User: The target is a cysteine desulfurase from Bombilactobacillus, possibly just one domain of it: MAKTAHVLGDSNWYRVNPKIKVYSLMDRGFQTSPKGNFLLQQPISGNSPYSASYQLKIRIQQDLQNLRMDTTDEHGLQIINIFKLKDKEQVIEQYNFAIADLVEREILELVKK

The starting binder is a nanobody: QVQLVEYGGGSVQAGGYLRLSCVASGSILSFLLMGWYRQAPGKERELVASISVVEIINYADSVKGRFTISRDNAKNTVYLQMNSLKPEDTAVYYCAAIGRRSVNDRYWGQGTQVTVSS

Predicted structure:
Amino acid sequence: MAKTAHVLGDSNWYRVNPKIKVYSLMDRGFQTSPKGNFLLQQPISGNSPYSASYQLKIRIQQDLQNLRMDTTDEHGLQIINIFKLKDKEQVIEQYNFAIADLVEREILELVKK
Amino acid sequence: QVQLVEYGGGSVQAGGYLRLSCVASGSILSFLLMGWYRQAPGKERELVASISVVEIINYADSVKGRFTISRDNAKNTVYLQMNSLKPEDTAVYYCAAIGRRSVNDRYWGQGTQVTVSS
Repeated sequence: MAKTAHVLGDSNWYRVNPKIKVYSLMDRGFQTSPKGNFLLQQPISGNSPYSASYQLKIRIQQDLQNLRMDTTDEHGLQIINIFKLKDKEQVIEQYNFAIADLVEREILELVKK
Repeated sequence: QVQLVEYGGGSVQAGGYLRLSCVASGSILSFLLMGWYRQAPGKERELVASISVVEIINYADSVKGRFTISRDNAKNTVYLQMNSLKPEDTAVYYCAAIGRRSVNDRYWGQGTQVTVSS
């Protein structure tokens, strides 16, 4: 966990948006833990039920400052570089959409130089 | 009902440059993502560059440092500046826009040919 994060293979880095509201996390589908941490696990799968499945996994700590971002296998266990997949096009598109949505909702913020 | 029209394709020699424009029939603020894809003969379509409504930008590794995507909301236009062109960049370039509902809320232009000769 750190105050900035990125997904393996993505050159863009993100932080928790300083304007973040807890209701935005709940509305977006983050689940809470007993410790008050927030977890999003969202499919970014390809277009076939017979192909490999992937997830976007985002964890935000209760302090609303520390986060981790990963793209993983279907079960959230193995980190996968989605930018090197053979059939990467739709996975990358779903990933880019999810990130753009999270930033527009003021959950994440792009780290600028 | 939104229409996307690409301009600026053509033939250039290796090392040359081109600037593509994608003009939308409506406000591009209505799209979460816009971008450029390309498809060479016998190859699958690939993402070249994308830009979000909040200006998050992504490039394919093969074009980083050479291509620049930008947007002009007042003109409802997305641009692709292509510098240091290589024969491998030869393809039909398509503009795409993705609405806010889901990745399936997608619109395509008809494409513009870019040919880079050695």

How does it sit?

Model: Mainly against a helical stretch of the target. Every structure and every gain or loss in binding here is a computed prediction, unchecked by experiment. Numbering runs sequentially along each chain, without an antibody scheme.

Binder Leu32 and Leu33 in CDR1 rest on target Phe97 and Ala100, and CDR3's Ile98 and Val103 also meet that phenylalanine. In CDR2, Val54 and Ile56 cover the target's own Val103, while Ile57 and Asn58 hydrogen-bond to target Asn12 in a loop. CDR3's Arg100 and Arg106 form salt bridges with target Glu104 and Glu93, respectively. From the framework, Tyr37 hydrogen-bonds to target Glu93, and the Leu47 backbone to target Glu89.

User: Taking this as the reference, what does mutating binder Ser50 to Phe in CDR2 do?

Model: It ranks about the same, so the reference stays. Serine only grazes target Asn96, whereas the ring lies against Asn96 and Glu93. However, binder Leu33 loses target Ala100, and binder Asn58 loses its bond to target Asn12, which may cancel the gain.

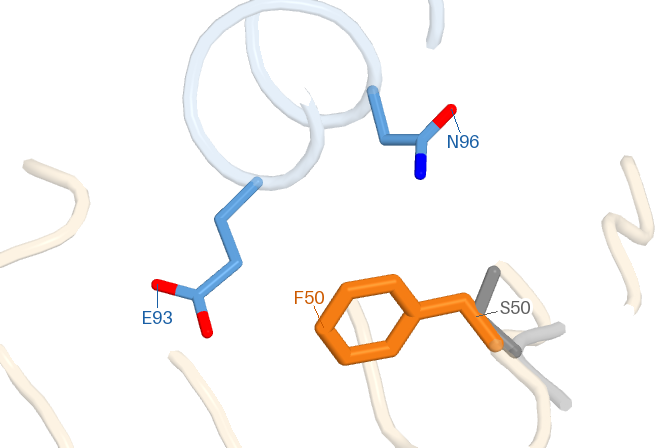
Ser50 to Phe beside target Glu93 and Asn96, with the old side chain gray, the new one orange and target residues blue. Dashes in these pictures mark polar contacts in a single prediction; only those that persist from model to model count as bonds in the text.

User: And binder Leu33 to Ile, in CDR1?

Model: That is predicted to bind better and becomes the reference. Both isomers touch target Asn96, Phe97 and Ala100, but binder Ile56 now reaches target Ile99, and binder Asn58 hydrogen-bonds to target Asn96. Branching nearer the backbone may help CDR2 settle.

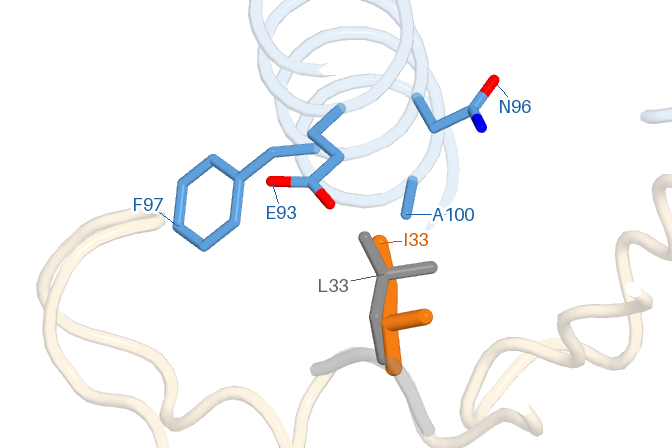
Leu33 to Ile with target Glu93, Asn96, Phe97 and Ala100.

User: What about binder Arg100 to Gly in CDR3?

Model: It scores far below the reference, and no reliable pose emerges. Glycine cannot make arginine's salt bridge to target Glu104, and it may also loosen the loop.

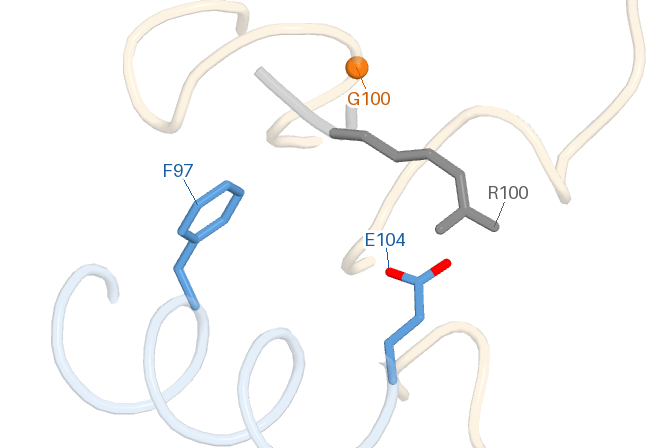
Arg100 to Gly near target Phe97 and Glu104.

User: How does binder Ser52 to Tyr fare in CDR2?

Model: It ranks far worse. Serine just brushes target Ala100, and with tyrosine the binder has no dependable placement. The ring probably needs more room than there is against the helix.

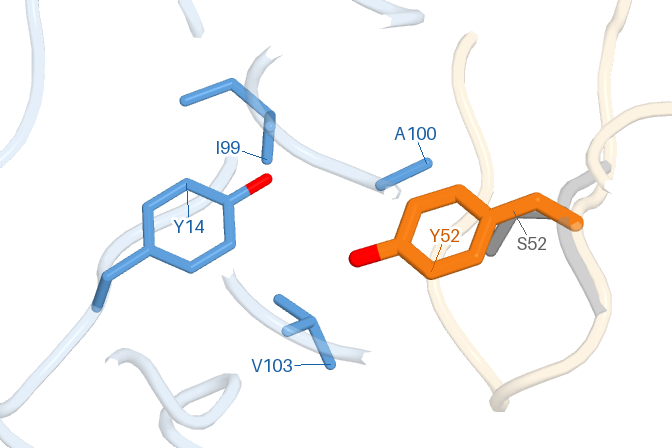
Ser52 to Tyr with target Tyr14, Ile99, Ala100 and Val103.

User: Suppose binder Ile56, also in CDR2, becomes Leu.

Model: The score is essentially level, so isoleucine stays. It touches target Ile99 and Val103, while leucine meets Tyr14, Ile99, Ala100 and Leu110. Binder Leu32 gains target Glu104, but binder Ile33 and Asn58 both lose target Asn96. Either hydrophobic shape seems to suit this largely nonpolar patch.

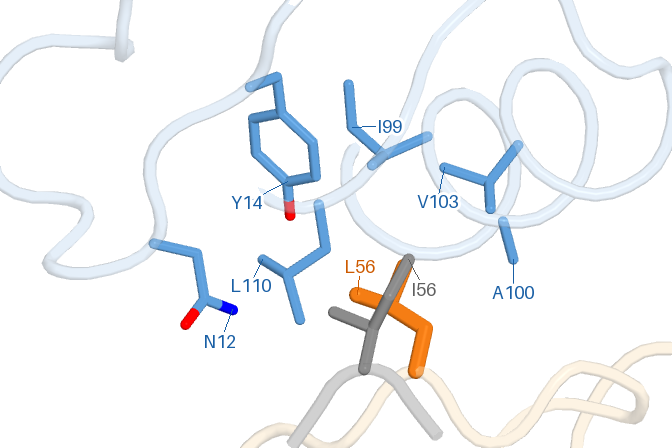
Ile56 to Leu among target Asn12, Tyr14, Ile99, Ala100, Val103 and Leu110.

User: What happens with binder Leu32 to Tyr in CDR1?

Model: It is predicted to bind far worse. Tyrosine keeps leucine's contacts with target Phe97, Ala100 and Asp101 and adds a hydrogen bond to Glu104. Binder Val54 picks up target Ala100 as binder Ile33 loses it. These changes don't explain so large a drop.

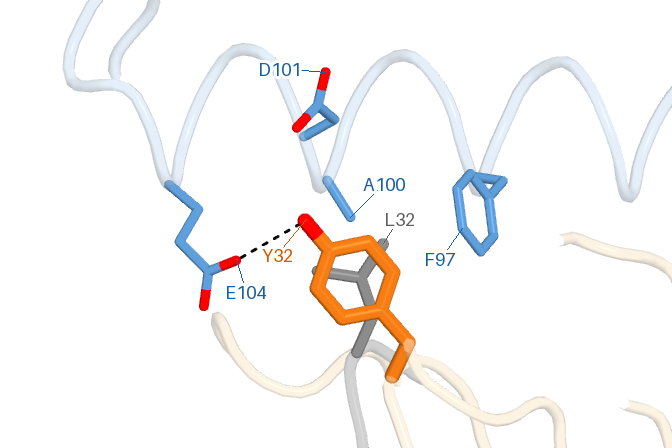
Leu32 to Tyr against target Phe97, Ala100, Asp101 and Glu104.

User: And binder Ile33 to Arg?

Model: This mutation is far inferior by the score and yields no trustworthy pose. Isoleucine nestles against target Asn96, Phe97 and Ala100, where a long, charged side chain would probably be crowded and cut off from water.

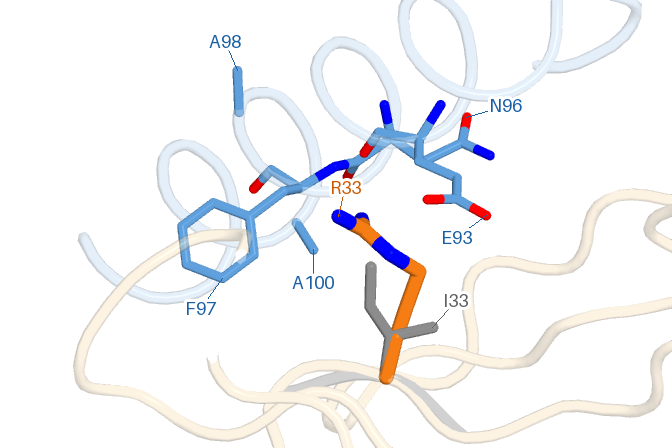
Ile33 to Arg, laid onto the earlier design's pose, with target Glu93, Asn96, Phe97, Ala98 and Ala100.

User: What does binder Ser102 to Asn do in CDR3?

Model: The ranking hardly moves, and serine stays. Both small polar residues only skim target Phe97.

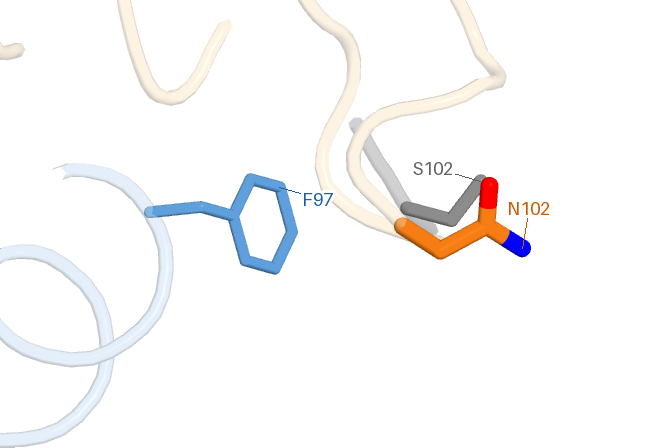
Ser102 to Asn beside target Phe97.

User: Back in CDR2, how about binder Ser52 to Asp?

Model: It scores far below the reference, with no convincing pose. Where serine lightly touches target Ala100, aspartate would plausibly bury a charge against a methyl group that cannot compensate for it.

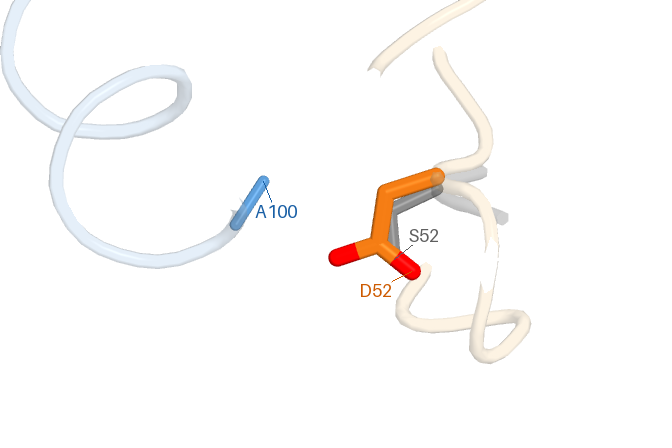
Ser52 to Asp beside target Ala100.

User: And binder Ser52 to Met?

Model: That ranks far worse too. Methionine goes beyond serine's light touch to press on target Asn96, Ile99 and Ala100. Binder Ile56 trades target Ile99 for Tyr14 and Leu110, while binder Val54 loses target Glu104 and binder Asn58 its bond to target Asn96. The extra bulk seems to displace its CDR2 neighbors.

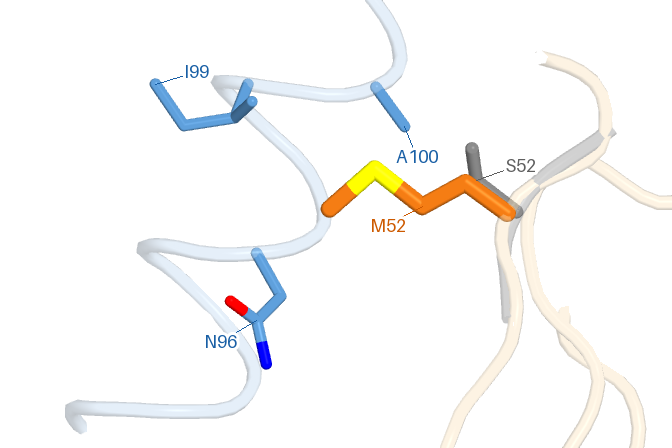
Ser52 to Met with target Asn96, Ile99 and Ala100.

User: What comes of binder Arg106 to Pro in CDR3?

Model: It is predicted to bind worse and is set aside. The salt bridge to target Glu93 disappears, proline makes no lasting contact, and the binder shifts. Binder Tyr37 and Leu47 lose their hydrogen bonds, and Ile33 leaves target Ala100. New contacts, from binder Ser50, Asn58 and Asp61 to target Glu93, Ile92 and Lys88 respectively, apparently fail to compensate.

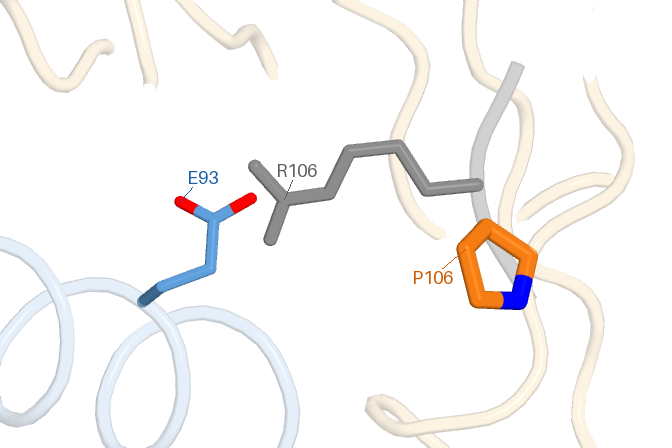
Arg106 to Pro near target Glu93.

User: What if binder Ser52 becomes Ala?

Model: This step is superior by the score and becomes the reference, with Ile33 retained. Alanine, like serine, scarcely meets target Ala100, but binder Val54 now rests on that residue and binder Leu32 reaches target Glu104. The gain comes despite binder Glu44 nearing the like-charged target Asp87. Given the other mutations here, a tiny nonpolar side chain probably lets its neighbors close in.

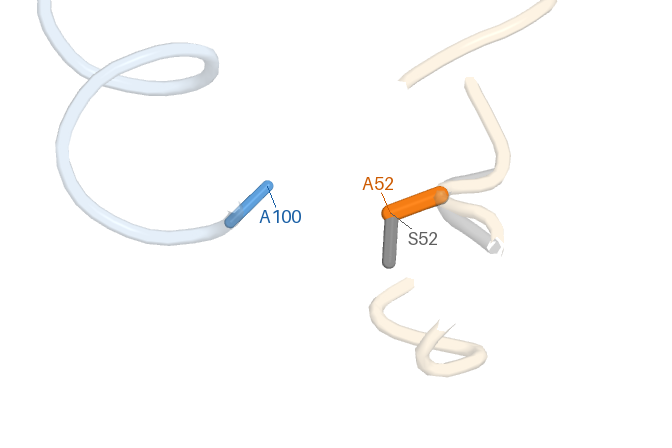
Ser52 to Ala beside target Ala100.

User: How does binder Val103 to Ile do in CDR3?

Model: It ranks worse, so valine stays. Both touch target Glu93, Gln94 and Phe97, but binder Val54 slips off target Ala100, and binder Arg100 no longer lies snugly against target Glu104. The changed shape may nudge the loops.

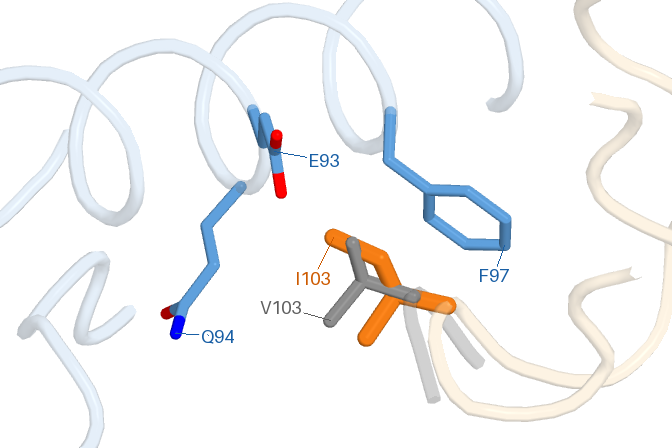
Val103 to Ile against target Glu93, Gln94 and Phe97.

User: And binder Glu55 to Gly in CDR2?

Model: It scores above the reference and takes its place, keeping Ile33 and Ala52. Glutamate grazes target Leu110 and Lys112, and glycine only Leu110, so the contacts offer no explanation. Glycine might ease the loop's turn or remove an unhelpful charge near an acidic surface.

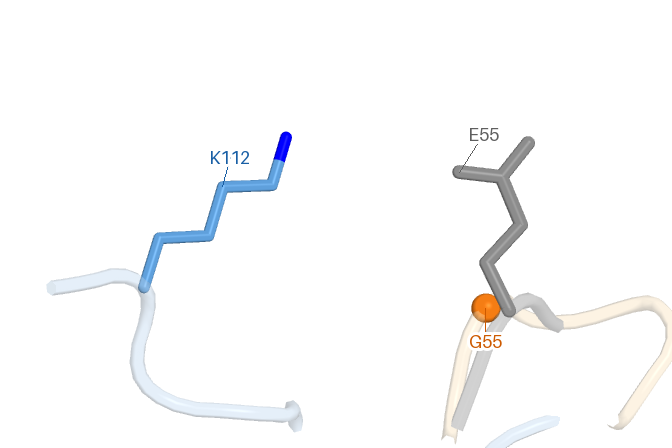
Glu55 to Gly near target Lys112.

User: What about returning binder Ile33 to Leu?

Model: That ranks about level, and isoleucine is kept. Both meet target Asn96, Phe97 and Ala100, though binder Val103 loses target Glu93. Isoleucine's earlier advantage may depend on the surrounding residues, which have since changed.

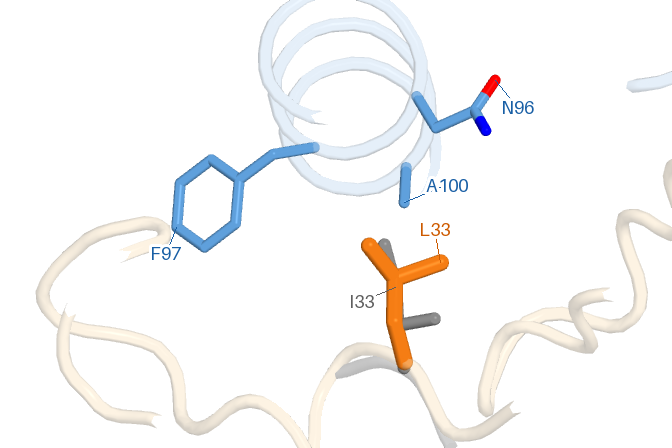
Ile33 to Leu with target Asn96, Phe97 and Ala100.

User: How does binder Ser102 to Arg fare?

Model: It is predicted to bind far worse. Arginine, like serine, makes only glancing contact with target Phe97, which leaves the drop unexplained. Since asparagine is tolerated, length or charge could be responsible, with binder Arg100 and Arg101 just before it.

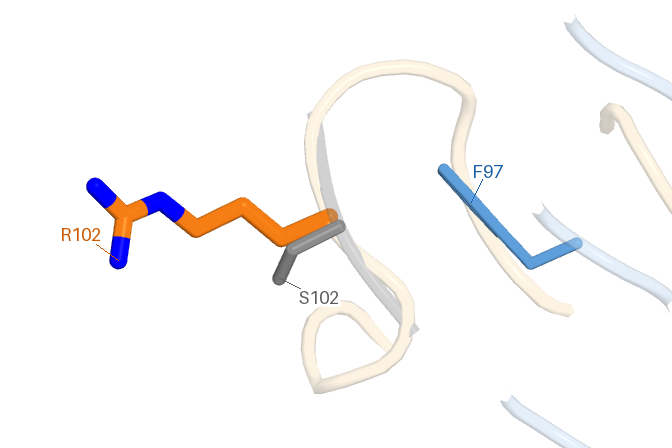
Ser102 to Arg beside target Phe97.

User: And binder Val103 to Arg?

Model: It is inferior by the score. In this reference, valine touches target Glu93 and Gln94, whereas arginine meets Gln94 and Phe97 and forms no salt bridge. Binder Ile98 gains target Glu93, but binder Tyr37 and Arg100 lose packing against their glutamates, which may account for the decline.

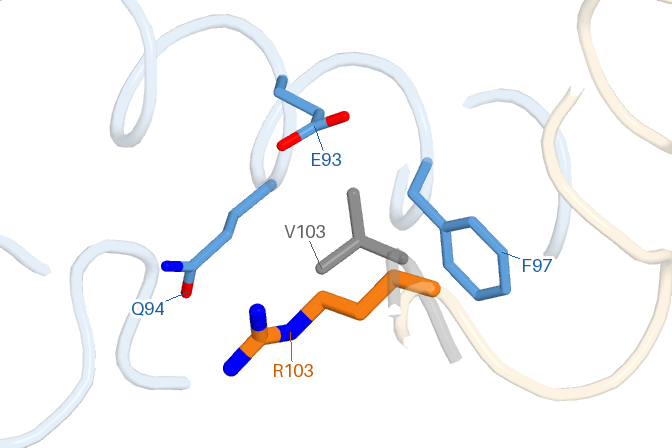
Val103 to Arg with target Glu93, Gln94 and Phe97.

User: What about binder Val103 to Trp?

Model: It scores about the same, so the reference holds. Tryptophan keeps target Gln94 and exchanges Glu93 for Gln90 and Phe97. Binder Arg106 gains packing on target Glu93, while binder Ile33 loses target Phe97. A large ring fits, so size alone cannot explain the isoleucine and arginine results.

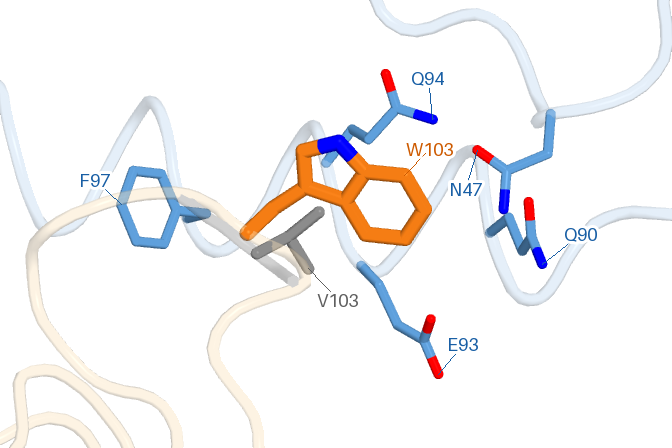
Val103 to Trp among target Asn47, Gln90, Glu93, Gln94 and Phe97.

User: And binder Ile56 to Glu?

Model: It ranks far worse and has no credible pose. Isoleucine now covers target Tyr14, Ile99, Ala100 and Val103, a greasy patch likely to suit a carboxylate poorly.

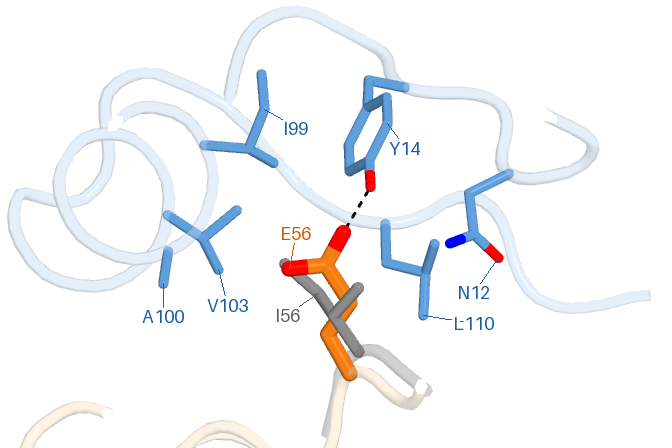
Ile56 to Glu among target Asn12, Tyr14, Ile99, Ala100, Val103 and Leu110.

User: Which design comes out best overall?

Model: The one carrying Leu33 to Ile, Ser52 to Ala and Glu55 to Gly. It ranks far better than the start, and its interface is predicted with confidence.

Its sequence is: QVQLVEYGGGSVQAGGYLRLSCVASGSILSFLIMGWYRQAPGKERELVASIAVVGIINYADSVKGRFTISRDNAKNTVYLQMNSLKPEDTAVYYCAAIGRRSVNDRYWGQGTQVTVSS

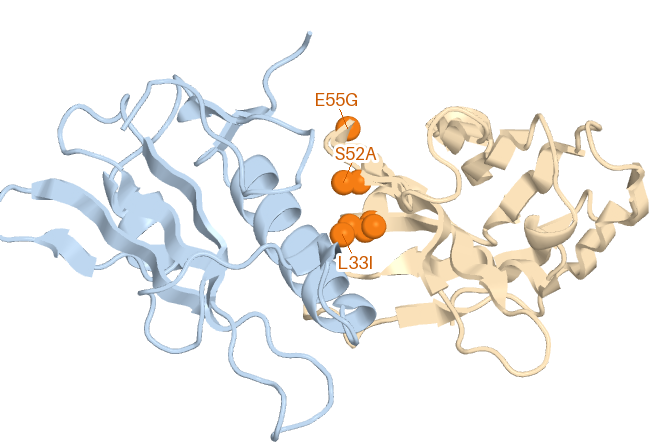
The whole final complex, with the target pale blue, the binder pale orange and side chains that differ from the start as orange spheres.

User: So what does this target want from a binder?

Model: The predictions favor aliphatic side chains over target Phe97, Ala100 and the patch beside them: leucine at binder position 32, and isoleucine or leucine at 33 and 56. They favor arginines at binder 100 and 106, paired with target Glu104 and Glu93. Binder Tyr37, Leu47, Ile57 and Asn58 supply hydrogen bonds and Val54 and Ile98 add packing, though no step tests them directly.

Around that core, the predictions prefer alanine at binder 52 and glycine at 55, and accept serine or asparagine at 102 and valine or tryptophan at 103. They disfavor bulk or negative charge at binder 52, tyrosine at 32, glutamate at 56, isoleucine at 103, and arginine at 33, 102 or 103, despite the target's acidic face. Extra contacts at the mutated residue are a poor guide here, because the predicted gains come from modest changes that seem to preserve or improve how the neighbors sit.